The starting design was an 84-residue minibinder that rested two helices against the loops and adjoining strands of its target, a DUF538 domain-containing protein from land plants (Embryophyta). All structures and binding effects described here were computed, not measured, and may be mistaken.

Target sequence: MAEKQGAIVKKGHEEGLKMATSLLEEFGLPLGLLPLANVIEVGFVRATGYMWIMQEKKVEHDFKMISKLVGYSCDINGYIEKKRIKKLSGVKAKEFMMWPPVSEIKVDEAAPGKIHFKSLAGITKTFPVEAFALGQ

Starting design: QELPDYFDTKEEIVRFFKGSMIAAIREEARRRGLDLSEEEEETGFSYIMEWVFFKFDQAGEKRFSASRILRLADRGFRRFFRNQ

The two are predicted to dock like this:
């Protein structure tokens, strides 16, 4: 609630998806990273980097290049900055029969072809950034 | 189902322990007066298992001793609740 003060807010799927995509582009993150389906609202607080996404139903997306199923909840939030989303909530990556929450996503500064997903437990998995391109 | 001495895959471990670990998480949350949702209980399970598997990977172990799983899971369990 306080985190949302001063936000720019876009409502509806078309405007919300457009804003989420433009944020990913501005901050140097792959444009297919957040494959949202039925967006209700996207908000962004430029002063802090706080971002939230509300969608009607959770989405499970198969990133085929890396054979990874990733879940996106109805409420996604986090802090976006250059090449990084931190304190991420609402994203879970399937491992075996578990869905560990992702707490941070970061494009590697030294090796920009690599992207890192850090779980809530602090365990990091690394993938090619191309796996998350738009349309993947 | 009886606890084997060893497991051959991480998937076998997750399948075997999920029910009992979630029950243990639920009971510990109750003792602490925490109101964990079903999703938060599943998060606790995945947290503990990620910890266990990290330790096996770090040690280079390919066959998973049940007794070592239980010891590591206990530590992961305590770590999870410390952060609640």
């Amino acid at each position: 609630m306080a985190e949302k003060q001063g936000a720019i807010v876009k409502k509806g799927h078309e405007e919300g998806l457009k804003m989420a995509t433009s944020l990913l582009e501005e901050f140097g993150l792959p444009l297919g990273l957040l494959p949202l389906a039925n967006v209700i609202e996207v908000g962004f607080v430029r002063a802090t980097g706080y971002m939230w996404i509300m969608q009607e139903k959770k989405v499970e997306h198969d990133f085929k290049m890396i054979s990874k199923l990733v879940g996106y909840s109805c409420d996604i939030n986090g802090y976006i900055e250059k090449k990084r989303i931190k304190k991420l909530s609402g994203v879970k990556a399937k491992e075996f029969m578990m869905w560990p929450p992702v707490s941070e996503i970061k494009v590697d500064e030294a090796a920009p072809g690599k992207i890192h997903f850090k779980s809530l437990a602090g365990i990091t998995k690394t993938f090619p950034v191309e796996a998350f391109a738009l349309g993947q | 189902q009886e606890l084997p001495d060893y497991f051959d895959t991480k998937e076998e471990i997750v399948r075997f322990f999920k029910g009992s670990m979630i029950a243990a998480i639920r009971e510990e949350a109750r003792r602490r007066g925490l109101d964990l949702s079903e999703e938060e209980e599943e998060t606790g399970f995945s947290y503990i298992m990620e910890w266990v598997f990290f330790k096996f990977d770090q040690a280079g172990e390919k066959r998973f001793s049940a007794s070592r799983i239980l010891r590591l899971a206990d530590r992961g369990f305590r770590r999870f609740f410390r952060n609640q």

On binder helix 1, Lys10, Glu11 and Val14 covered a hydrophobic loop segment of the target, formed by Phe96, Met97 and Met98. On helix 2, Phe45, Ser46 and Met49 gathered around target Met98, while Tyr47 lay against target Leu120 and Ala121, and Phe54 against target Ile123. Binder Glu39 formed a salt bridge with target Lys92, and binder Glu50 a hydrogen bond with target Ser119.

Trial 1 changed binder Arg15 to Lys and Met49 to Ile, after which the target was predicted to be bound less well than by the starting design. Arg15 had only grazed target Met97, whereas Met49 had packed against target Met98. Branched isoleucine may lack the reach of methionine, but the variant could not be placed reliably on the target, so its contacts were unknown.

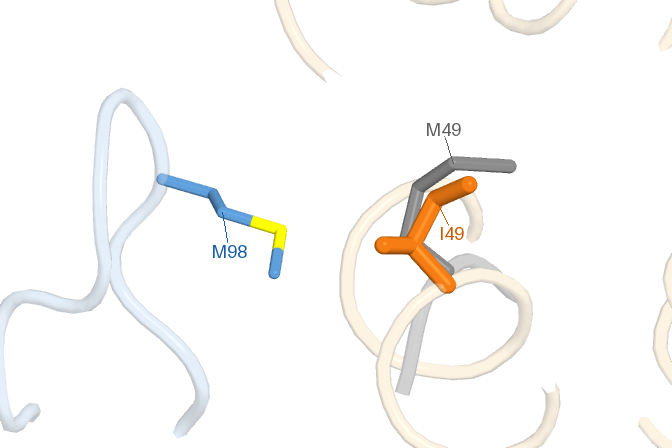
Binder Met49 to Ile beside target Met98, with the old side chain in gray, the new one in orange and the target in blue. Each close-up shows one of several predicted models, with close polar atoms joined by dashes; only those that persist from model to model count as bonds in the text.

Trial 2 tested Glu11 to Ile with Glu39 to Leu, and the pair was predicted to be detrimental. Glu11 had rested on target Met97, and Glu39 had paired with target Lys92. No dependable bound structure emerged, although leucine cannot form a salt bridge, which offered a plausible explanation.

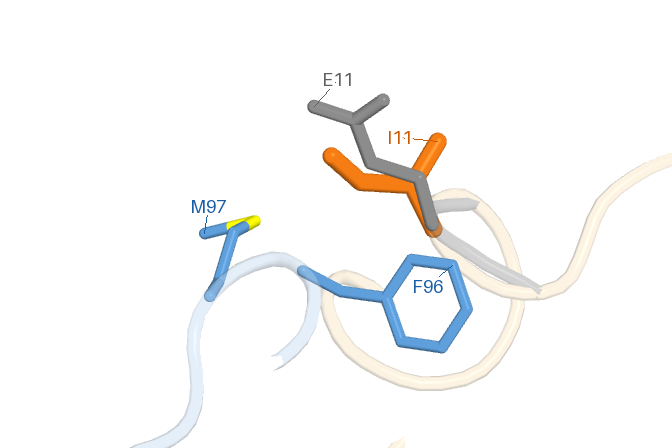
Binder Glu11 to Ile, with target Phe96 and Met97.

In trial 3, the computed effect of Glu39 to Tyr and Met49 to Ile was to weaken binding. These helix 2 mutations removed the charge facing target Lys92 and reshaped a side chain touching target Met98. Either could have been responsible, and the new contacts remained uncertain.

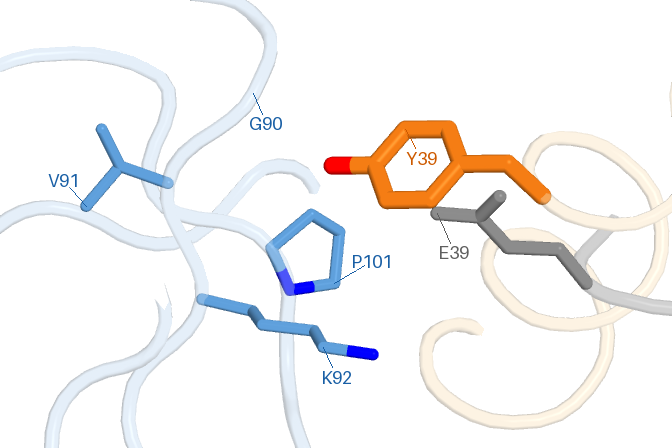
Binder Glu39 to Tyr, with target Gly90, Val91, Lys92 and Pro101.

Trial 4 combined Glu39 to Lys with Phe53 to Trp, giving a modelled interface likely worse than that of the starting design. Phe53 had lightly touched target Phe96 and Met98. The variant's placement was unresolved, but reversing the charge at position 39 could have turned attraction to target Lys92 into repulsion.

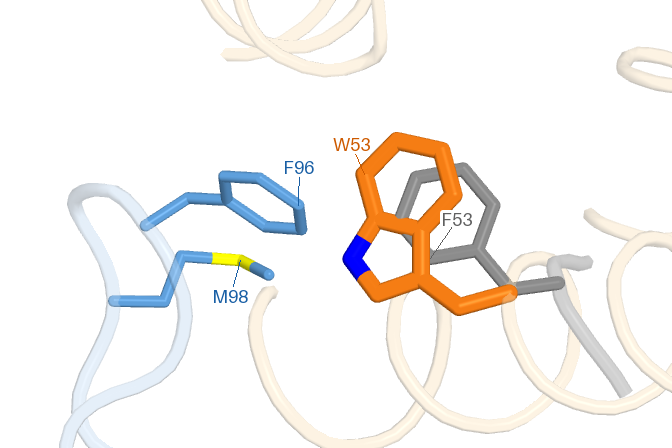
Binder Phe53 to Trp, with target Phe96 and Met98.

Trial 5 examined Phe45 to Leu with Glu50 to Met, and the result was a predicted loss of binding. Phe45 had contacted target Met98, while Glu50 had lain against target Pro100 and Ala121 and bonded to Ser119. Giving up the aromatic ring or the hydrogen-bonding carboxylate may have mattered, though there was no trustworthy complex to inspect.

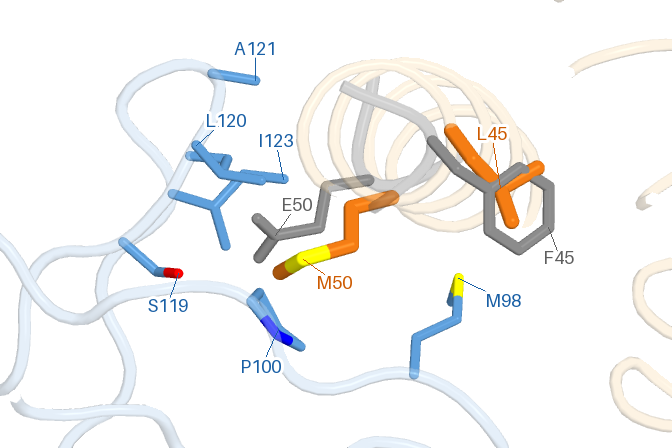
Binder Glu50 to Met and Phe45 to Leu, with target Met98, Pro100, Ser119, Leu120, Ala121 and Ile123.

Following Glu11 to Arg and Arg15 to Asp in trial 6, the target was expected to be bound more weakly. Both original residues had faced target Met97 from helix 1, Arg15 only marginally. Those contacts did not explain why exchanging the charges was unfavorable, and the new arrangement could not be established.

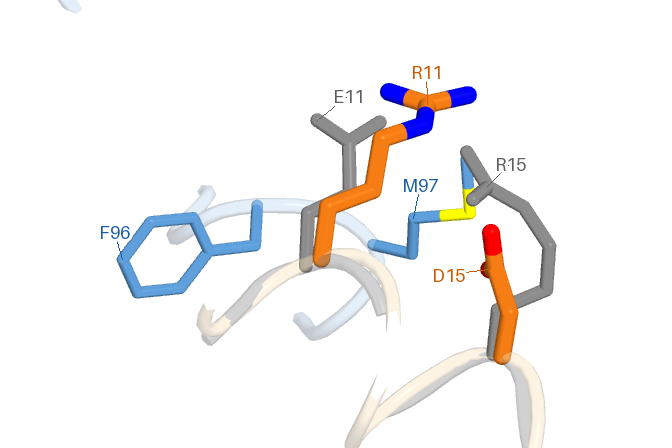
Binder Glu11 to Arg and Arg15 to Asp, overlaid on the earlier design's pose, with target Phe96 and Met97.

Trial 7 assessed Glu11 to Lys with Ser46 to Glu, and the computed verdict was unfavorable. Glu11 had contacted target Met97, and the small Ser46 had fitted against target Met98 and Pro100. A longer, charged side chain might suit that nonpolar site poorly, but the binder's position was too uncertain to confirm this.

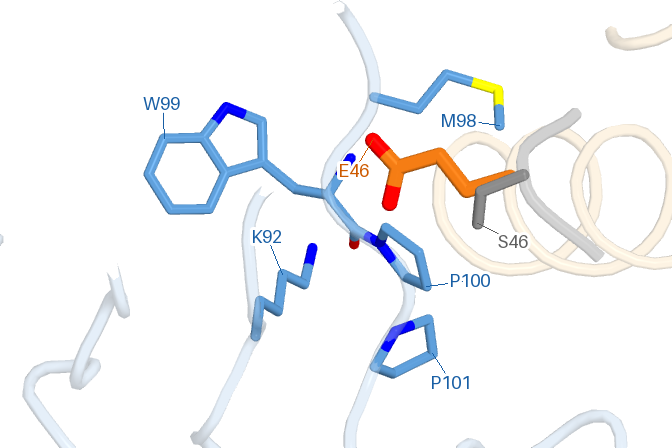
Binder Ser46 to Glu, with target Lys92, Met98, Trp99, Pro100 and Pro101.

In trial 8, Lys18 to Trp and Ser46 to Trp together weakened predicted binding. Lys18 had just reached target Met97, while Ser46 had already been in contact with target Met98 and Pro100. A bulky indole at position 46 may have held the helix away from the loop, although no reliable binding geometry was obtained.

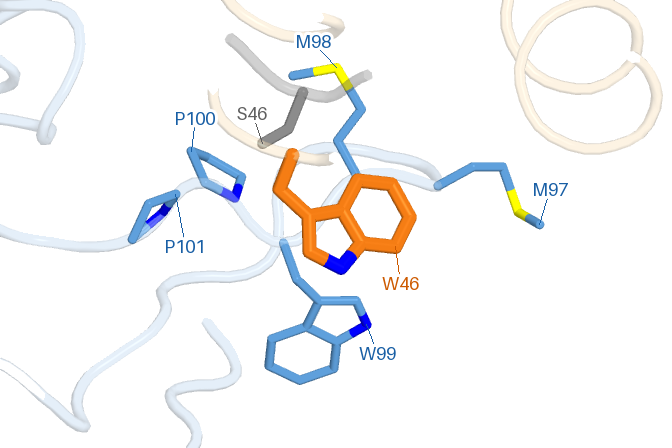
Binder Ser46 to Trp, with target Met97, Met98, Trp99, Pro100 and Pro101.

Trial 9 introduced Lys10 to Tyr and Glu39 to Gln, and the modelled interface was probably poorer than the original. Lys10 had leaned on target Phe96, and the variant's own contacts could not be assigned. Glutamine kept the size of glutamate without its charge, so a lost salt bridge to target Lys92 was again a candidate cause.

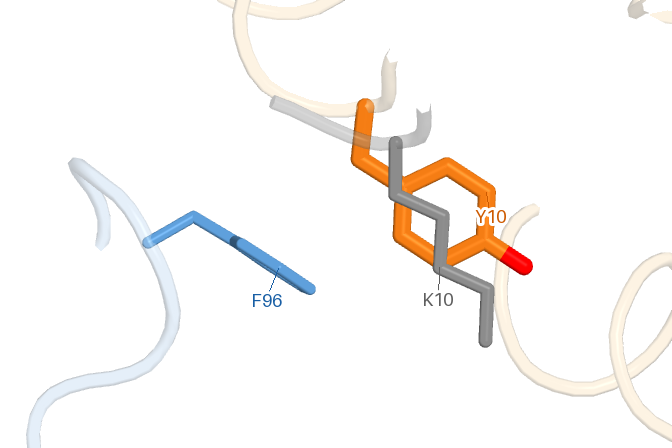
Binder Lys10 to Tyr, with target Phe96.

Binding was examined for Lys10 to Arg with Arg15 to Met in trial 10, and the prediction was a loss. The original residues had met target Phe96 and, faintly, Met97. Both replacements retained long, flexible side chains, and without a credible bound structure the loss went unexplained.

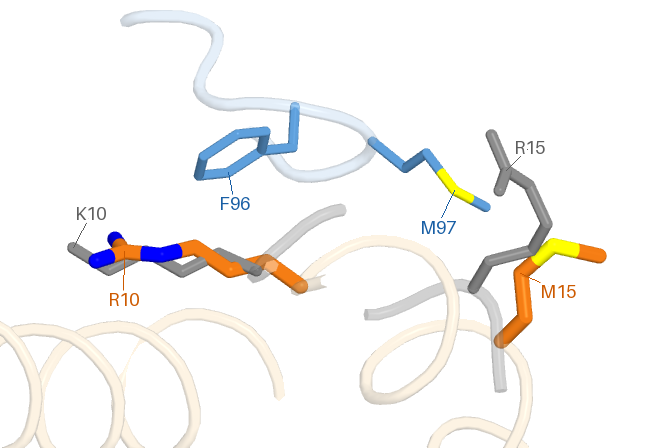
Binder Lys10 to Arg and Arg15 to Met, with target Phe96 and Met97.

After Glu50 to Ala and Phe53 to Trp in trial 11, predicted binding fell below that of the starting design, still the best design so far. Alanine could not keep the side-chain hydrogen bond to target Ser119, and tryptophan added bulk where Phe53 had brushed target Phe96 and Met98. Either might have contributed, but how the variant sat was unclear.

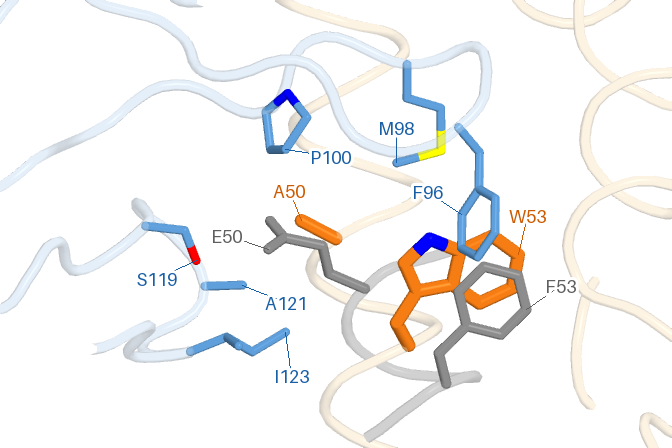
Binder Glu50 to Ala and Phe53 to Trp, with target Phe96, Met98, Pro100, Ser119, Ala121 and Ile123.

Trial 12 tested Thr43 to Asp with Ser46 to Ala, and the pair was predicted to be beneficial. On helix 2, Asp43 preserved the threonine's contact with target Pro101 and added a salt bridge to target Lys92. Ala46 packed against target Met98 and Pro100 as serine had, without bringing a hydroxyl to that nonpolar surface. Both changes made chemical sense, though their effects were not separated, and both were carried forward.

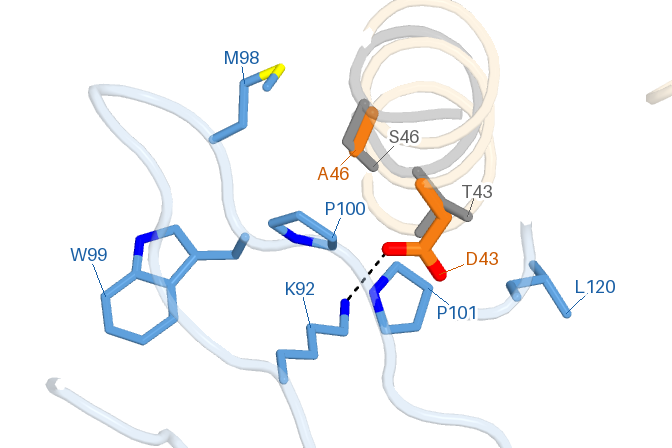
Binder Ser46 to Ala and Thr43 to Asp, with target Lys92, Met98, Trp99, Pro100, Pro101 and Leu120.

In trial 13, the computed effect of Glu2 to Pro and Trp51 to Leu was to strengthen binding. Trp51 on helix 2 had made no consistent contact with the target, whereas Leu51 settled against target Ala121, suggesting that leucine fitted this edge of the site better. Position 2, in a binder loop, had no stable contact before or after. Both mutations were retained.

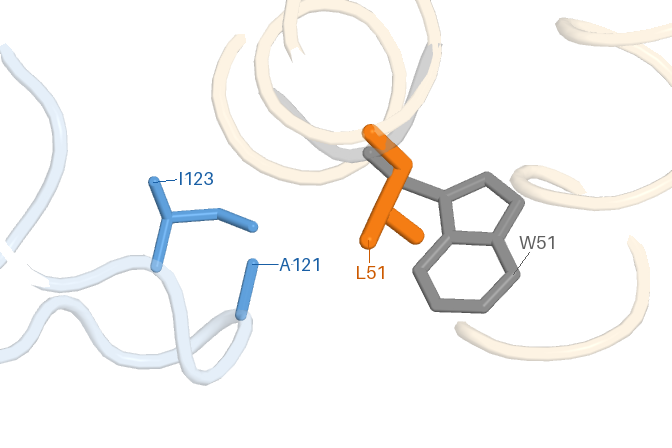
Binder Trp51 to Leu, with target Ala121 and Ile123.

Trial 14 combined Lys18 to Arg with Lys55 to Ala, giving an interface predicted to be far better than that of the best design so far. Where Lys18 on helix 1 had scarcely touched target Met97, Arg18 formed a hydrogen bond to its backbone. Arginine's long reach and multiple donor groups suit an exposed backbone carbonyl, making this a plausible source of the gain. Position 55 on helix 2 made no lasting target contact in either form, though an indirect contribution remained possible. Both mutations were kept.

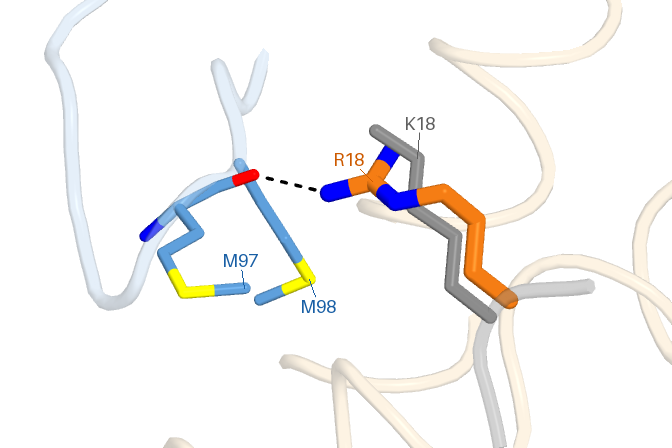
Binder Lys18 to Arg, with target Met97 and Met98.

Trial 15 examined Arg18 to His with Leu51 to Thr, and the result was a large predicted loss relative to the best design so far. The shorter His18 touched target Met97 but lacked the backbone hydrogen bond, and Thr51 hardly reached target Ala121. Binder Phe53 also lost the contact it had by then with target Met98. Shortening both side chains probably loosened the fit, and the variant was discarded.

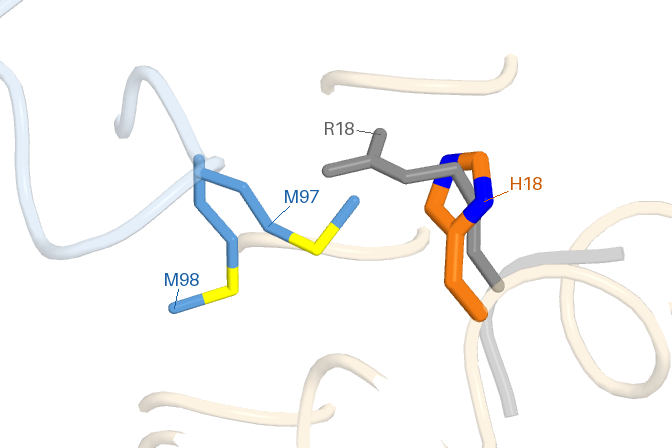
Binder Arg18 to His, with target Met97 and Met98.

Following Glu11 to Gln and Leu51 to Val in trial 16, the target was expected to be bound far less well than by the best design so far. Glu11 had packed against target Phe96 in that design, but Gln11 only skimmed Phe96 and Met97. Val51, like threonine, made minimal contact with target Ala121, and binder Phe53 again parted from target Met98. This suggested that short, branched residues suited position 51 poorly, although neither was tested alone. The mutations were not kept.

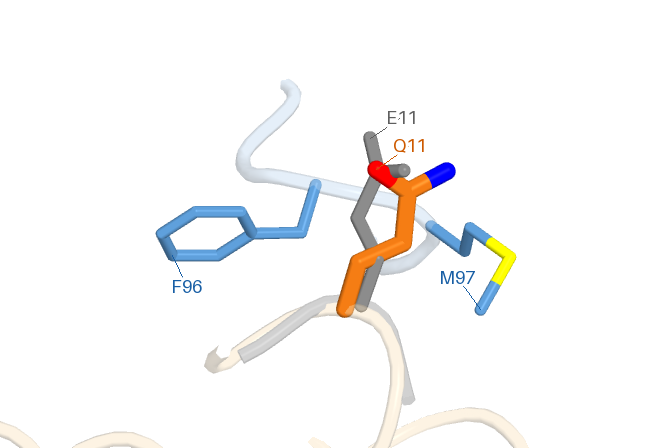
Binder Glu11 to Gln, with target Phe96 and Met97.

Trial 17 assessed Tyr6 to Ala with Ala24 to Arg, and the computed verdict was favorable. Neither position 6, in a loop, nor position 24, on helix 1, engaged the target steadily before or after, so the contacts did not explain the gain. Binder Phe53 lost its packing against target Met98 here too, which argued against that loss alone accounting for the two preceding results. Both mutations were carried forward.

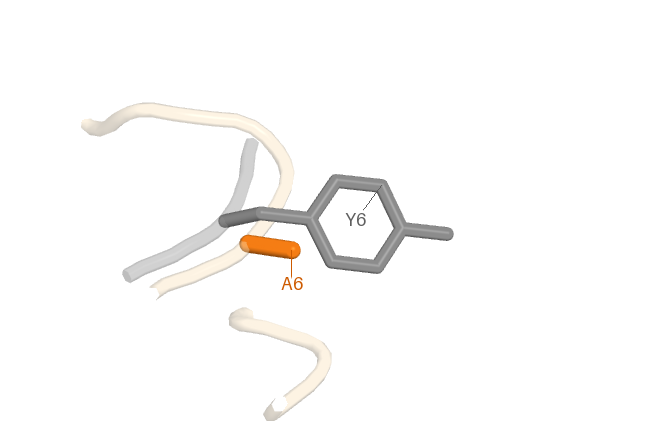
Binder Tyr6 to Ala, with no target residue near enough to be drawn.

In trial 18, Asp43 to Gln and Glu50 to Leu together weakened predicted binding. Gln43 stayed against target Pro101 but gave up the salt bridge to Lys92. Glu50 had contacted target Pro100 and Ile123 and bonded to Ser119, whereas Leu50 only packed against Pro100 and Leu120. Elsewhere, binder Val14 gained contact with target Phe96, while packing was lost between binder Glu39 and target Lys92 and between binder Ala46 and target Pro100. The losses apparently outweighed any relief from removing a negative charge near target Glu95, and the variant was set aside.

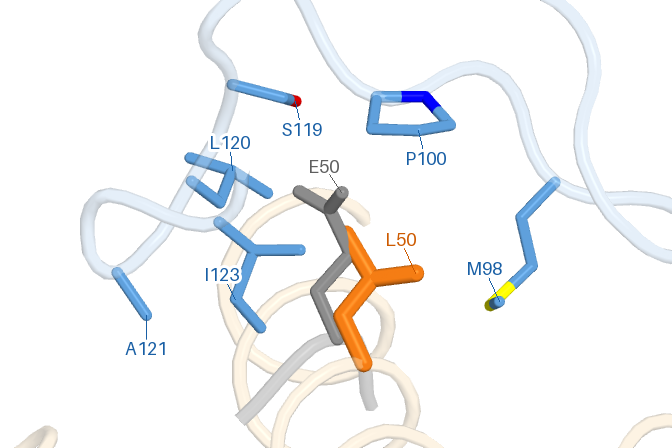
Binder Glu50 to Leu, with target Met98, Pro100, Ser119, Leu120, Ala121 and Ile123.

The best design overall came from trial 17. It carried Glu2 to Pro, Tyr6 to Ala, Lys18 to Arg, Ala24 to Arg, Thr43 to Asp, Ser46 to Ala, Trp51 to Leu and Lys55 to Ala. Its interface was modelled with confidence, and it was predicted to bind far better than the starting design.

Final design: QPLPDAFDTKEEIVRFFRGSMIARIREEARRRGLDLSEEEEEDGFAYIMELVFFAFDQAGEKRFSASRILRLADRGFRRFFRNQ

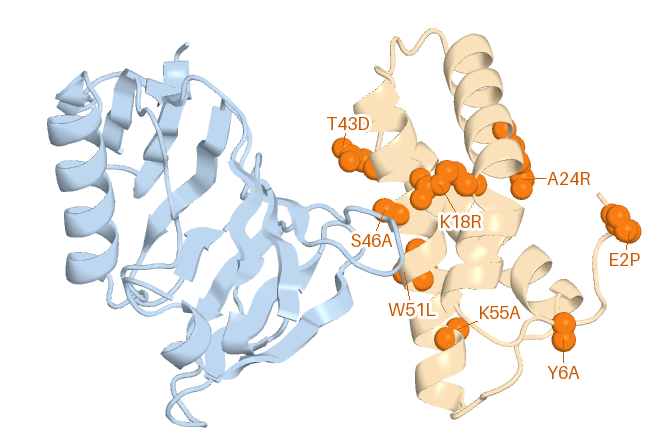
The whole final complex, with the target in pale blue, the binder in pale orange and the side chains that differ from the start as orange spheres.

Taken together, the predictions favored a binder that covered the target's hydrophobic loops and placed polar partners around them. Target Phe96, Met97 and Met98 were covered by the long side chains of binder Lys10, Glu11 and Arg15 and by nonpolar Val14, Phe45, Met49 and Phe53, with a small alanine at position 46 against target Met98 and Pro100. Hydrophobic Tyr47, Leu51 and Phe54 on the binder covered target Leu120, Ala121 and Ile123. The preferred polar partners were arginine at binder position 18 for the backbone of target Met97, acidic residues at 39 and 43 for target Lys92, and glutamate at 50 for target Ser119.

Because mutations were always made in pairs, each single-position preference remained an inference. With that limit, the predictions argued against removing the binder's acidic groups at positions 11, 39, 43 or 50, placing a bulky or charged residue at 46, or using histidine at 18, isoleucine at 49, tryptophan at 53, or tryptophan, valine or threonine in place of leucine at 51.